Biochemist: A phenylalanine stands out among the charged residues at this site on our target, a secretion system C-terminal sorting domain-containing protein from unclassified Bacteroidota.

The target sequence is MFPETSSQPCLYQNYPNPFYYSTKISYSFNEPGFVTLNIYDLQGRKIKSLVNEFQKAGTFSVIVGGSELTTGIYFYKMEVGNEYMDVKKLILLR

The starting antibody Fv is VH: EVQLQQSGAELVKPGASVKLSCTASGFTLTYFFMHWVKQRPEQGLEWIGRILPVLDDIKYDPKFQGKATITADTSSNSAYLQLSSLTSEDTAVYYCSRDSDDEAPAYWGQGTLVTVSA VL: DIQMTQSPSSLSASLGGKVTITCKASQDVDWLLAWYQHKPGKGPRLLIHYLGQRAPGIPSRFSGSGSGRDYSFSISNLEPEDIATYYCLQDLDKDTFGGGTKLEIK

Structure prediction before any mutation:
């Protein structure tokens, strides 16, 4: 459970990671903003858009299913407005 | 063998800029988080920032915004740290590092000493 | 920013003994916390990576534990080679080192 009173935006490591069936990506931020959350492959290609919308402040989660990807290493990158950006590594095993 | 070879020591004047290099062998740095870390004499370690070259995604500690510029050149398999407007506070050893499977800095260069002296 | 409080700043212990170093974060870091050994003239050495697991090649006398905001790192059966400064590092929103703990062996 992530704190609702965080003073800054955070992109959390997905759990479980590595995963076989599904994983949850969580994030939080303290001011409303336009959120993008995308998955990239090892060639830097955007292969999936998980979030692309304006969201109010709070804590959010997105489920990623293993059937949506092939086995391997991926990156997921979050941006909120023009001010916050982070990227994490996501590992699918089968 | 994963190895990180850092450029040699620098003696520079206040107000100047310096660019440090970190060249990878045994892996292709394009696909890894490459970190830079500062250690002032008799002080602890300070994380400066990191780059993920495949996405050209760069993140800095706010303390180093405007001071540090991190880049990478995939053709030379090298990462760089540029420090601008040098002051005595910038005298330090600077380390580059590559992540492990879990993003933690795991493989480290030997460090580059930067000395800022009038 | 997540603040990391590492304790103690220095300690002295006997060969063969055990020491414990703690790091407390200003908010939960979800096990995204690592431990490093640093000796002068060398780059830091990763000892314990996230989820408390030892890095490859690290002896079992080094261990990490904790949860939420509170993490501990222990060295048992202290050896002369363990004289070093030790750091925690959290990676939840960006990397932040603890202040470090200088270990001396008397």
């Amino acid at each position: 459970m992530f704190p609702e009173t965080s003073s800054q935006p955070c992109l959390y490591q997905n759990y479980p990671n590595p995963f076989y069936y599904s994983t949850k990506i969580s994030y939080s931020f303290n001011e409303p903003g336009f959120v993008t959350l995308n998955i990239y492959d090892l060639q830097g290609r955007k292969i999936k858009s998980l979030v692309n919308e304006f969201q109010k402040a709070g804590t959010f989660s997105v489920i990623v299913g293993g059937s949506e990807l092939t086995t391997g290493i991926y990156f997921y990158k979050m941006e909120v407005g023009n001010e916050y950006m982070d990227v994490k590594k996501l590992i699918l095993l089968r | 063998e994963v190895q990180l070879q850092q450029s040699g020591a620098e003696l520079v004047k206040p107000g100047a800029s310096v660019k440090l290099s970190c060249t990878a062998s045994g892996f292709t740095l394009t696909y890894f988080f490459m970190h830079w870390v500062k250690q002032r004499p008799e002080q602890g370690l300070e994380w400066i920032g990191r780059i993920l070259p495949v996405l050209d995604d760069i993140k800095y500690d706010p303390k180093f915004q405007g001071k540090a510029t991190i880049t990478a050149d995939t053709s030379s398999n090298s990462a760089y740290l540029q420090l601008s407007s040098l002051t005595s506070e910038d005298t330090a050893v600077y380390y580059c590092s590559r992540d492990s499977d879990d993003e933690a800095p795991a493989y480290w260069g030997q460090g580059t000493l930067v000395t800022v002296s009038a | 920013d997540i603040q990391m409080t590492q304790s103690p700043s220095s300690l002295s212990a006997s060969l063969g003994g055990k020491v414990t170093i703690t790091c407390k974060a200003s908010q939960d870091v979800d096990w995204l916390l690592a431990w490093y050994q640093h000796k002068p003239g060398k780059g830091p050495r990763l000892l314990i990576h996230y989820l408390g697991q030892r890095a490859p090649g690290i002896p079992s006398r080094f261990s990490g534990s904790g949860s939420g905001r509170d993490y501990s790192f222990s060295i048992s059966n202290l050896e002369p080679e363990d004289i070093a400064t030790y750091y925690c590092l959290q990676d939840l929103d960006k990397d932040t080192f603890g202040g470090g703990t200088k270990l001396e062996i008397k």

Where does it sit?

Structural biologist: All structures and binding outcomes here are computed by a predictive model, not measured. With each chain numbered sequentially, VH L52 and V54 rest on that phenylalanine, target F75. VH R50 and K59 pair with target D86, and VH D99 with target K89. VL reaches target F2, Q8 and Y12.

Biochemist: What does Y to K at position 31 of VH do?

Structural biologist: Predicted binding is stronger, making this variant the current lead. Either side chain in this CDR-H1 position rests against target L42, so the ring seems dispensable. VH S100 gains a backbone hydrogen bond to target K89, which may contribute.

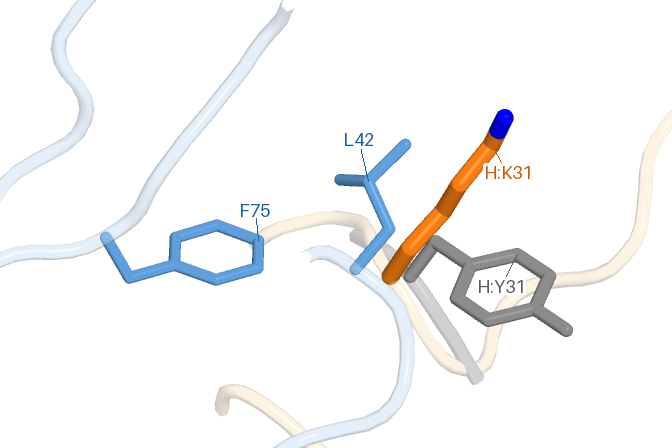
VH Y to K at position 31 near target L42 and F75, with the old side chain gray, the new orange and target residues blue. These views use one predicted model apiece and draw its polar contacts as dashes; the text goes by what most predictions agree on, which may be fewer bonds.

Biochemist: And D to F at position 99 of VH?

Structural biologist: Much weaker predicted binding, with no reliable placement of the antibody. D99 in CDR-H3 forms a salt bridge with target K89, and an uncharged ring cannot replace it. That pairing probably matters.

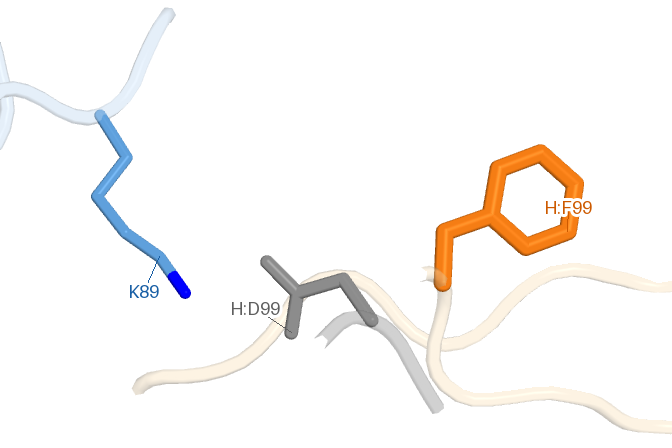
VH D to F at position 99, overlaid on the earlier pose near target K89.

Biochemist: How about D to I at position 99 of VH, with L to R at position 51 of VL?

Structural biologist: Predicted binding is far weaker. VH I99 has no lasting contact in place of the salt bridge. In CDR-L2, VL R51 only grazes target Y15, as leucine grazes N17. I suspect the lost charge, though the mutations come together.

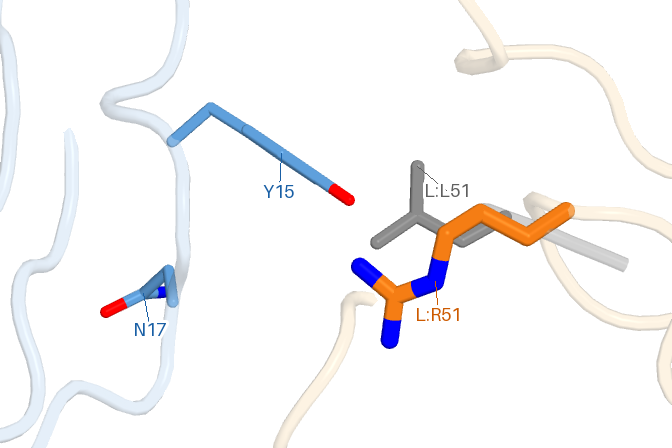
VL L to R at position 51, with target Y15 and N17.

Biochemist: What about F to L at position 32 and L to F at position 55, both in VH?

Structural biologist: The model predicts much weaker binding and settles on no pose. In the current lead, VH L55 in CDR-H2 lies against target Y40, G44 and F75. VH F32 has no consistent target contact, but might support its own loop. Neither mutation can be singled out.

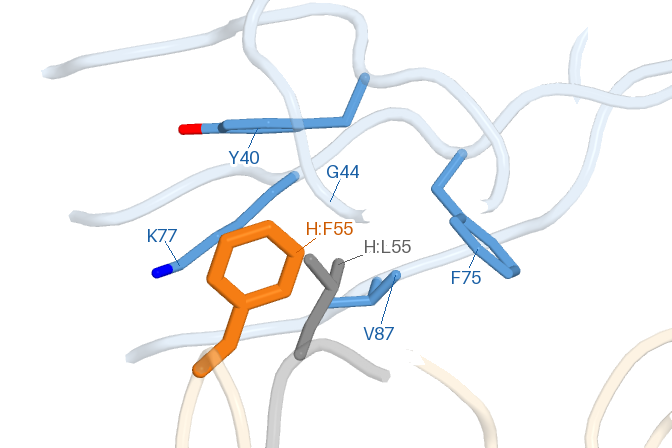
VH L to F at position 55, with target Y40, G44, F75, K77 and V87.

Biochemist: Suppose VH takes F to Y at position 33, L to W at position 55, D to Q at position 99 and D to M at position 101.

Structural biologist: Predicted binding is weaker, in a different pose. VH W55 covers target Y40, F75, K77 and V87, and VH M101 meets F75. But VH Y33 only brushes F75, where phenylalanine also contacts V87, K88 and K89, and VH Q99 hardly reaches K89. The new packing apparently fails to offset these losses.

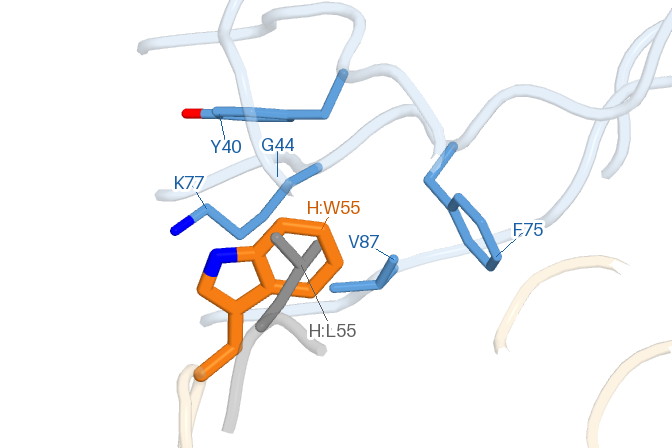
VH L to W at position 55, with target Y40, G44, F75, K77 and V87.

Biochemist: And L to N at position 52 of VH, with L to Y at position 92 of VL?

Structural biologist: Far weaker binding is predicted, without a dependable pose. VH L52 sits on target F75, and VL L92 in CDR-L3 on target C10 and Y12. Asparagine may be too polar for the first spot, or tyrosine too bulky for the second.

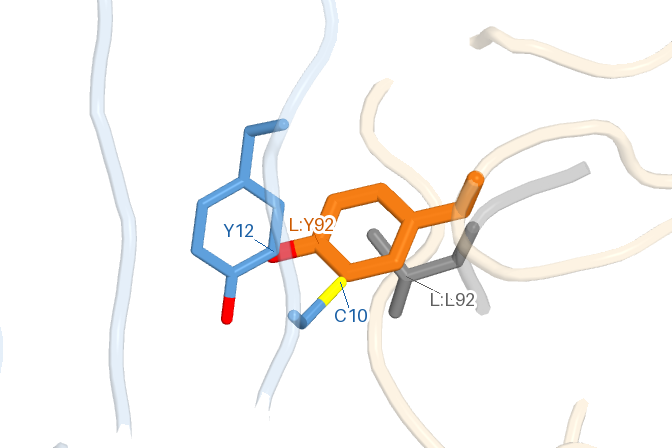
VL L to Y at position 92, overlaid on the earlier pose near target C10 and Y12.

Biochemist: What follows from D to Y at position 102 of VH and L to G at position 51 of VL?

Structural biologist: Predicted binding is stronger, and both mutations join the current lead. VH Y102 packs against target Q13, where aspartate has no lasting contact. VL G51 gives up a faint touch on target N17, while neighboring VL Y50 gains Q13. The pair may help aromatic rings settle against this loop.

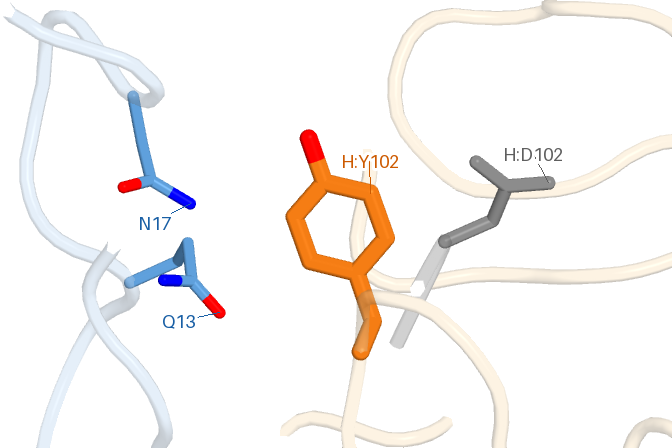
VH D to Y at position 102 near target Q13 and N17, with the old binder overlaid on the new pose.

Biochemist: Take VH with K to E at position 31, R to K at position 50, Y to K at position 102 and E to A at position 103.

Structural biologist: Predicted binding becomes much weaker, and the pose shifts. VH E31 scarcely touches target L42. VH K50 lies near the like charge of target K89 instead of pairing with D86. VH A103 contacts target I73 and K89 but loses glutamate's salt bridge to K88. Target Q13 loses both tyrosines' packing, so several causes are plausible.

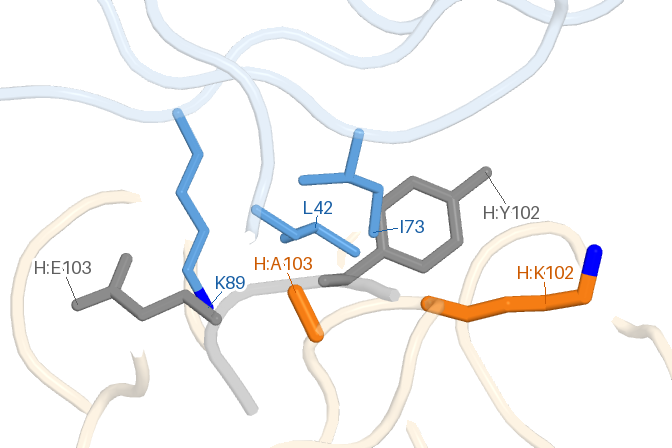
VH E to A at position 103 and Y to K at position 102 near target L42, I73 and K89, with the old binder overlaid on the new pose.

Biochemist: What if VH has R to K at position 50, L to I at position 52, L to V at position 55 and S to W at position 100?

Structural biologist: That gives far weaker predicted binding and a shifted pose. VH I52 and V55 both reach target F75 and V87, and VH W100 keeps the backbone bond to K89. However, VH K50 loses target D86, VH F33 leaves F75, and VH D57 loses its salt bridge to K77. Retaining greasy contacts seems insufficient here.

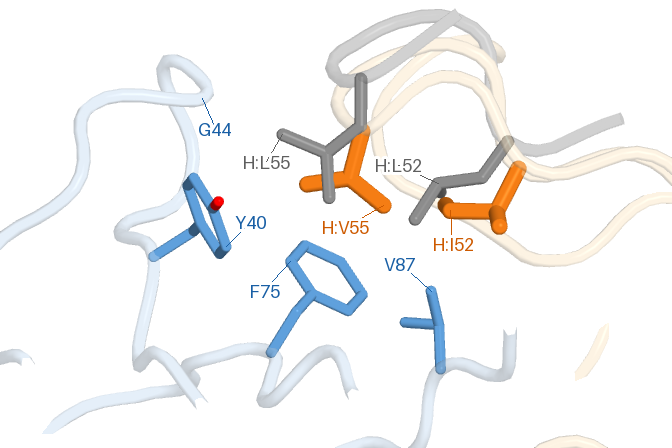
VH L to V at position 55 and L to I at position 52, with target Y40, G44, F75 and V87.

Biochemist: And L to D at position 55 of VH, alone?

Structural biologist: Predicted binding is much weaker. The antibody adopts another pose, with VH D55 against target L93 instead of Y40 and G44. Covering that largely nonpolar patch with a carboxylate would probably cost too much lost hydration.

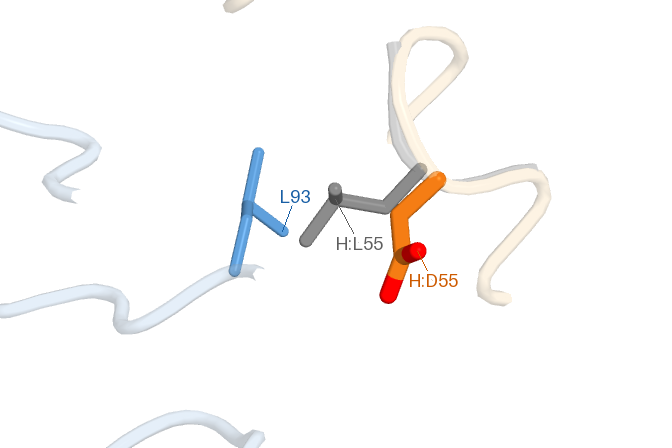
VH L to D at position 55 near target L93, with the old binder overlaid on the new pose.

Biochemist: Consider F to S at position 33 and L to V at position 55 in VH, plus L to D at position 32 and D to E at position 93 in VL.

Structural biologist: The prediction is far weaker binding, with no trustworthy pose. Smaller VH side chains may leave gaps where F33 covers target F75 and V87, and L55 covers Y40 and G44. VL L32 contacts target Q13 and VL D93 hydrogen-bonds to Q8, so those mutations could also contribute.

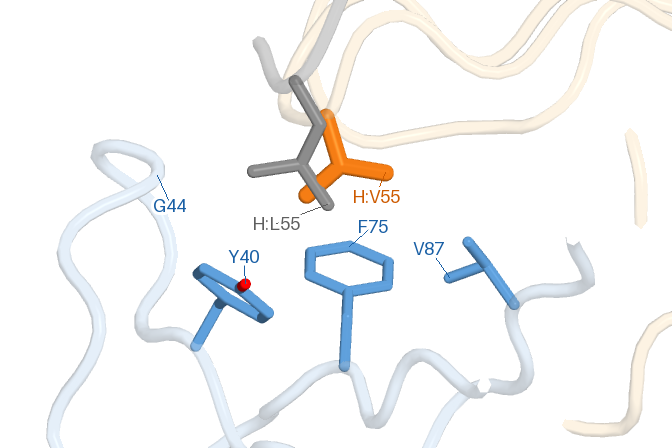
VH L to V at position 55, with target Y40, G44, F75 and V87.

Biochemist: How about R to Y at position 50, K to R at position 59 and S to I at position 100 in VH, with Y to S at position 50 in VL?

Structural biologist: Much weaker predicted binding, and the placement is uncertain. This alters both VH partners of target D86, the VH residue whose backbone bonds to K89, and the VL ring on Q13. Their effects cannot be separated.

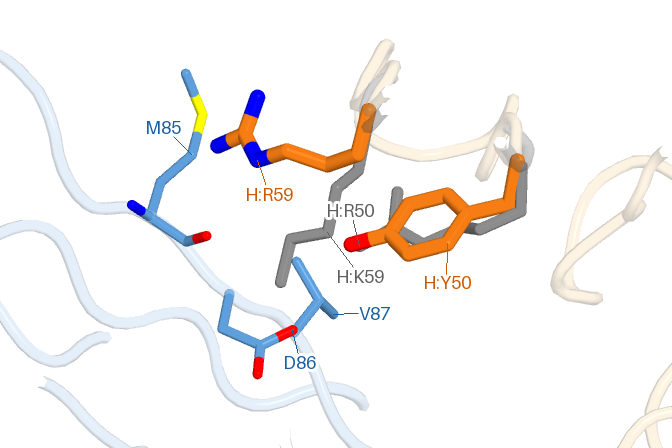
VH K to R at position 59 and R to Y at position 50, overlaid on the earlier pose near target M85, D86 and V87.

Biochemist: And L to G at position 52 with D to S at position 99, both in VH?

Structural biologist: Binding is predicted to be far weaker, with no clear pose. Glycine removes the side chain resting on target F75, and serine cannot form the salt bridge to K89. Either loss could suffice.

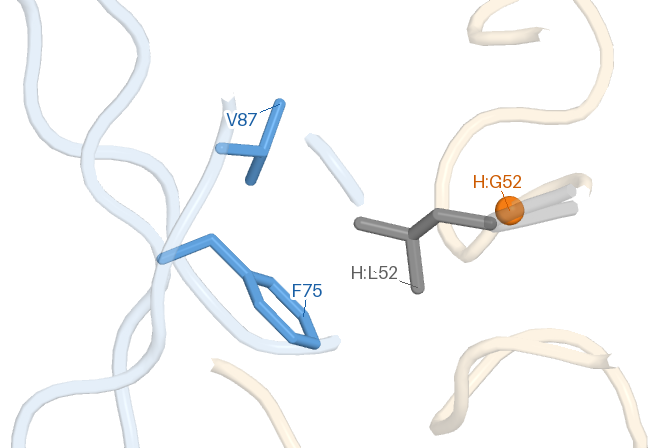
VH L to G at position 52, overlaid on the earlier pose near target F75 and V87.

Biochemist: What about L to F at position 55 and E to K at position 103 in VH, with D to F at position 28 and L to D at position 32 in VL?

Structural biologist: Predicted binding is stronger, and this becomes the current lead. VH F55 keeps target Y40 and G44 and adds F75, K77 and V87. VL F28 reaches target F2, P3 and Y12, where aspartate makes no lasting contact.

The charges also change partners. VH E103 pairs with target K88 but sits near D86, whereas K103 pairs with D86 and sits near K88. VL D32 takes over K88 and hydrogen-bonds to the Q13 backbone. These gains seem to outweigh losses such as the VH D57 bridge to target K77. VH F55 and VL D32 each appear in earlier variants with far weaker predicted binding, so context probably matters.

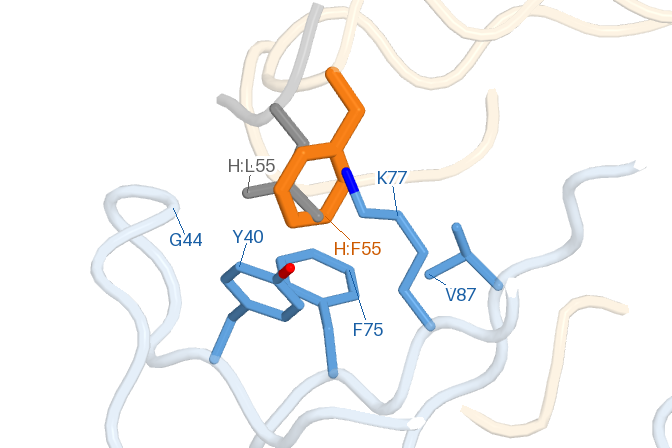
VH L to F at position 55, with target Y40, G44, F75, K77 and V87.

Biochemist: What does R to E at position 50 of VH do?

Structural biologist: Predicted binding is essentially unchanged, so the current lead keeps arginine. A salt bridge to target D86 becomes a close approach of like charges, and the contacts don't fully explain the tolerance. Perhaps VH K103 already satisfies D86.

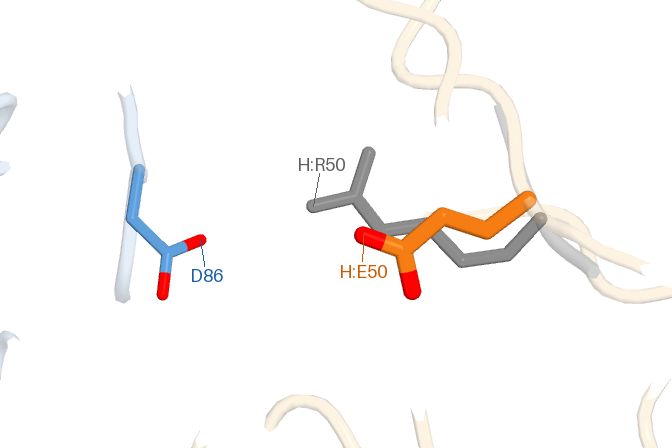
VH R to E at position 50, with target D86.

Biochemist: And F to Q at position 55 of VH, with D to E at position 32 of VL?

Structural biologist: Predicted binding is far weaker, in another pose. VH Q55 leaves the patch around target Y40 and F75 for S22, while VL E32 loses target Q13 and K88. A polar residue at VH 55 may again fit poorly, though the longer VL acid could share responsibility.

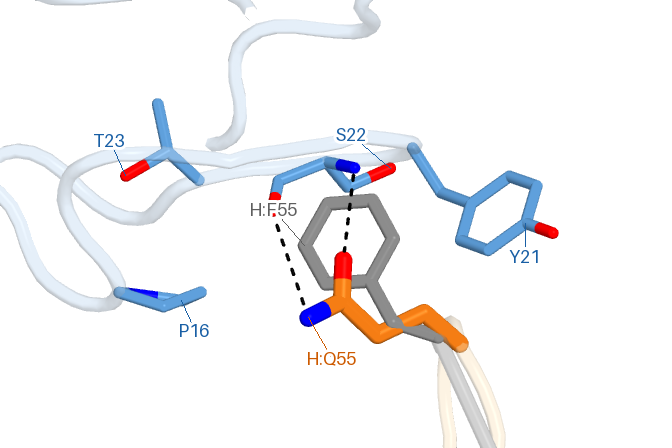
VH F to Q at position 55 near target P16, Y21, S22 and T23, with the old binder overlaid on the new pose.

Biochemist: How about F to M at position 28 of VL?

Structural biologist: Predicted binding stays about level, and phenylalanine is retained. VL M28 only brushes target Y12, whereas the ring lies against F2, P3 and Y12. That CDR-L1 packing apparently contributes little.

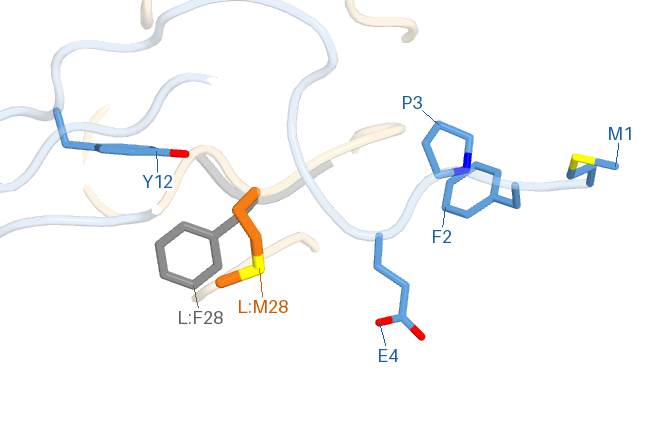
VL F to M at position 28, with target M1, F2, P3, E4 and Y12.

Biochemist: Which design comes out best overall?

Structural biologist: The current lead, carrying VH K31, F55, Y102 and K103 with VL F28, D32 and G51. Its predicted binding is far stronger than the starting antibody's, and its interface is modelled with confidence.

Its sequence is VH: EVQLQQSGAELVKPGASVKLSCTASGFTLTKFFMHWVKQRPEQGLEWIGRILPVFDDIKYDPKFQGKATITADTSSNSAYLQLSSLTSEDTAVYYCSRDSDYKAPAYWGQGTLVTVSA VL: DIQMTQSPSSLSASLGGKVTITCKASQFVDWDLAWYQHKPGKGPRLLIHYGGQRAPGIPSRFSGSGSGRDYSFSISNLEPEDIATYYCLQDLDKDTFGGGTKLEIK

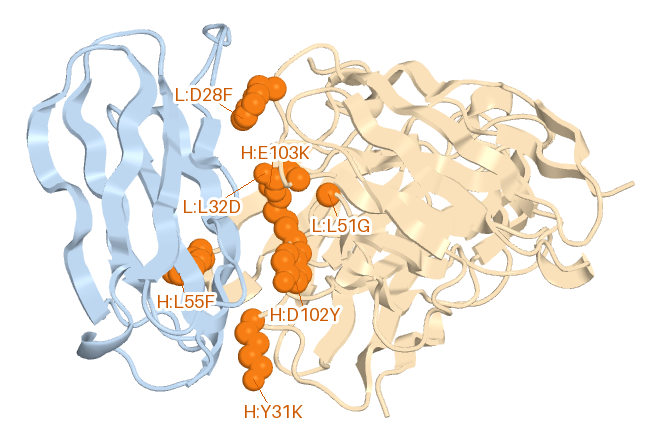
The final complex, with the target pale blue, the binder pale orange and side chains differing from the start as orange spheres.

Biochemist: So what does this target want from a binder?

Structural biologist: The predictions favor hydrophobic cover over target Y40, G44, F75 and V87, supplied by VH F33, L52, V54 and leucine or phenylalanine at 55. They also favor an acid at VH 99 facing target K89. Single mutations support positions 55 and 99 most directly.

Evidence from combined mutations favors lysine at VH 103 for target D86, aspartate at VL 32 for target K88, and tyrosines at VH 102 and VL 50 against the loop from target Q13 to N17. Lysine is preferred to tyrosine at VH 31, while VH 50 and VL 28 show some latitude in the final design.

The predictions argue against removing the charge at VH 99, placing an acid or probably other polar residues at VH 55 and, less certainly, shrinking VH 33 or 52.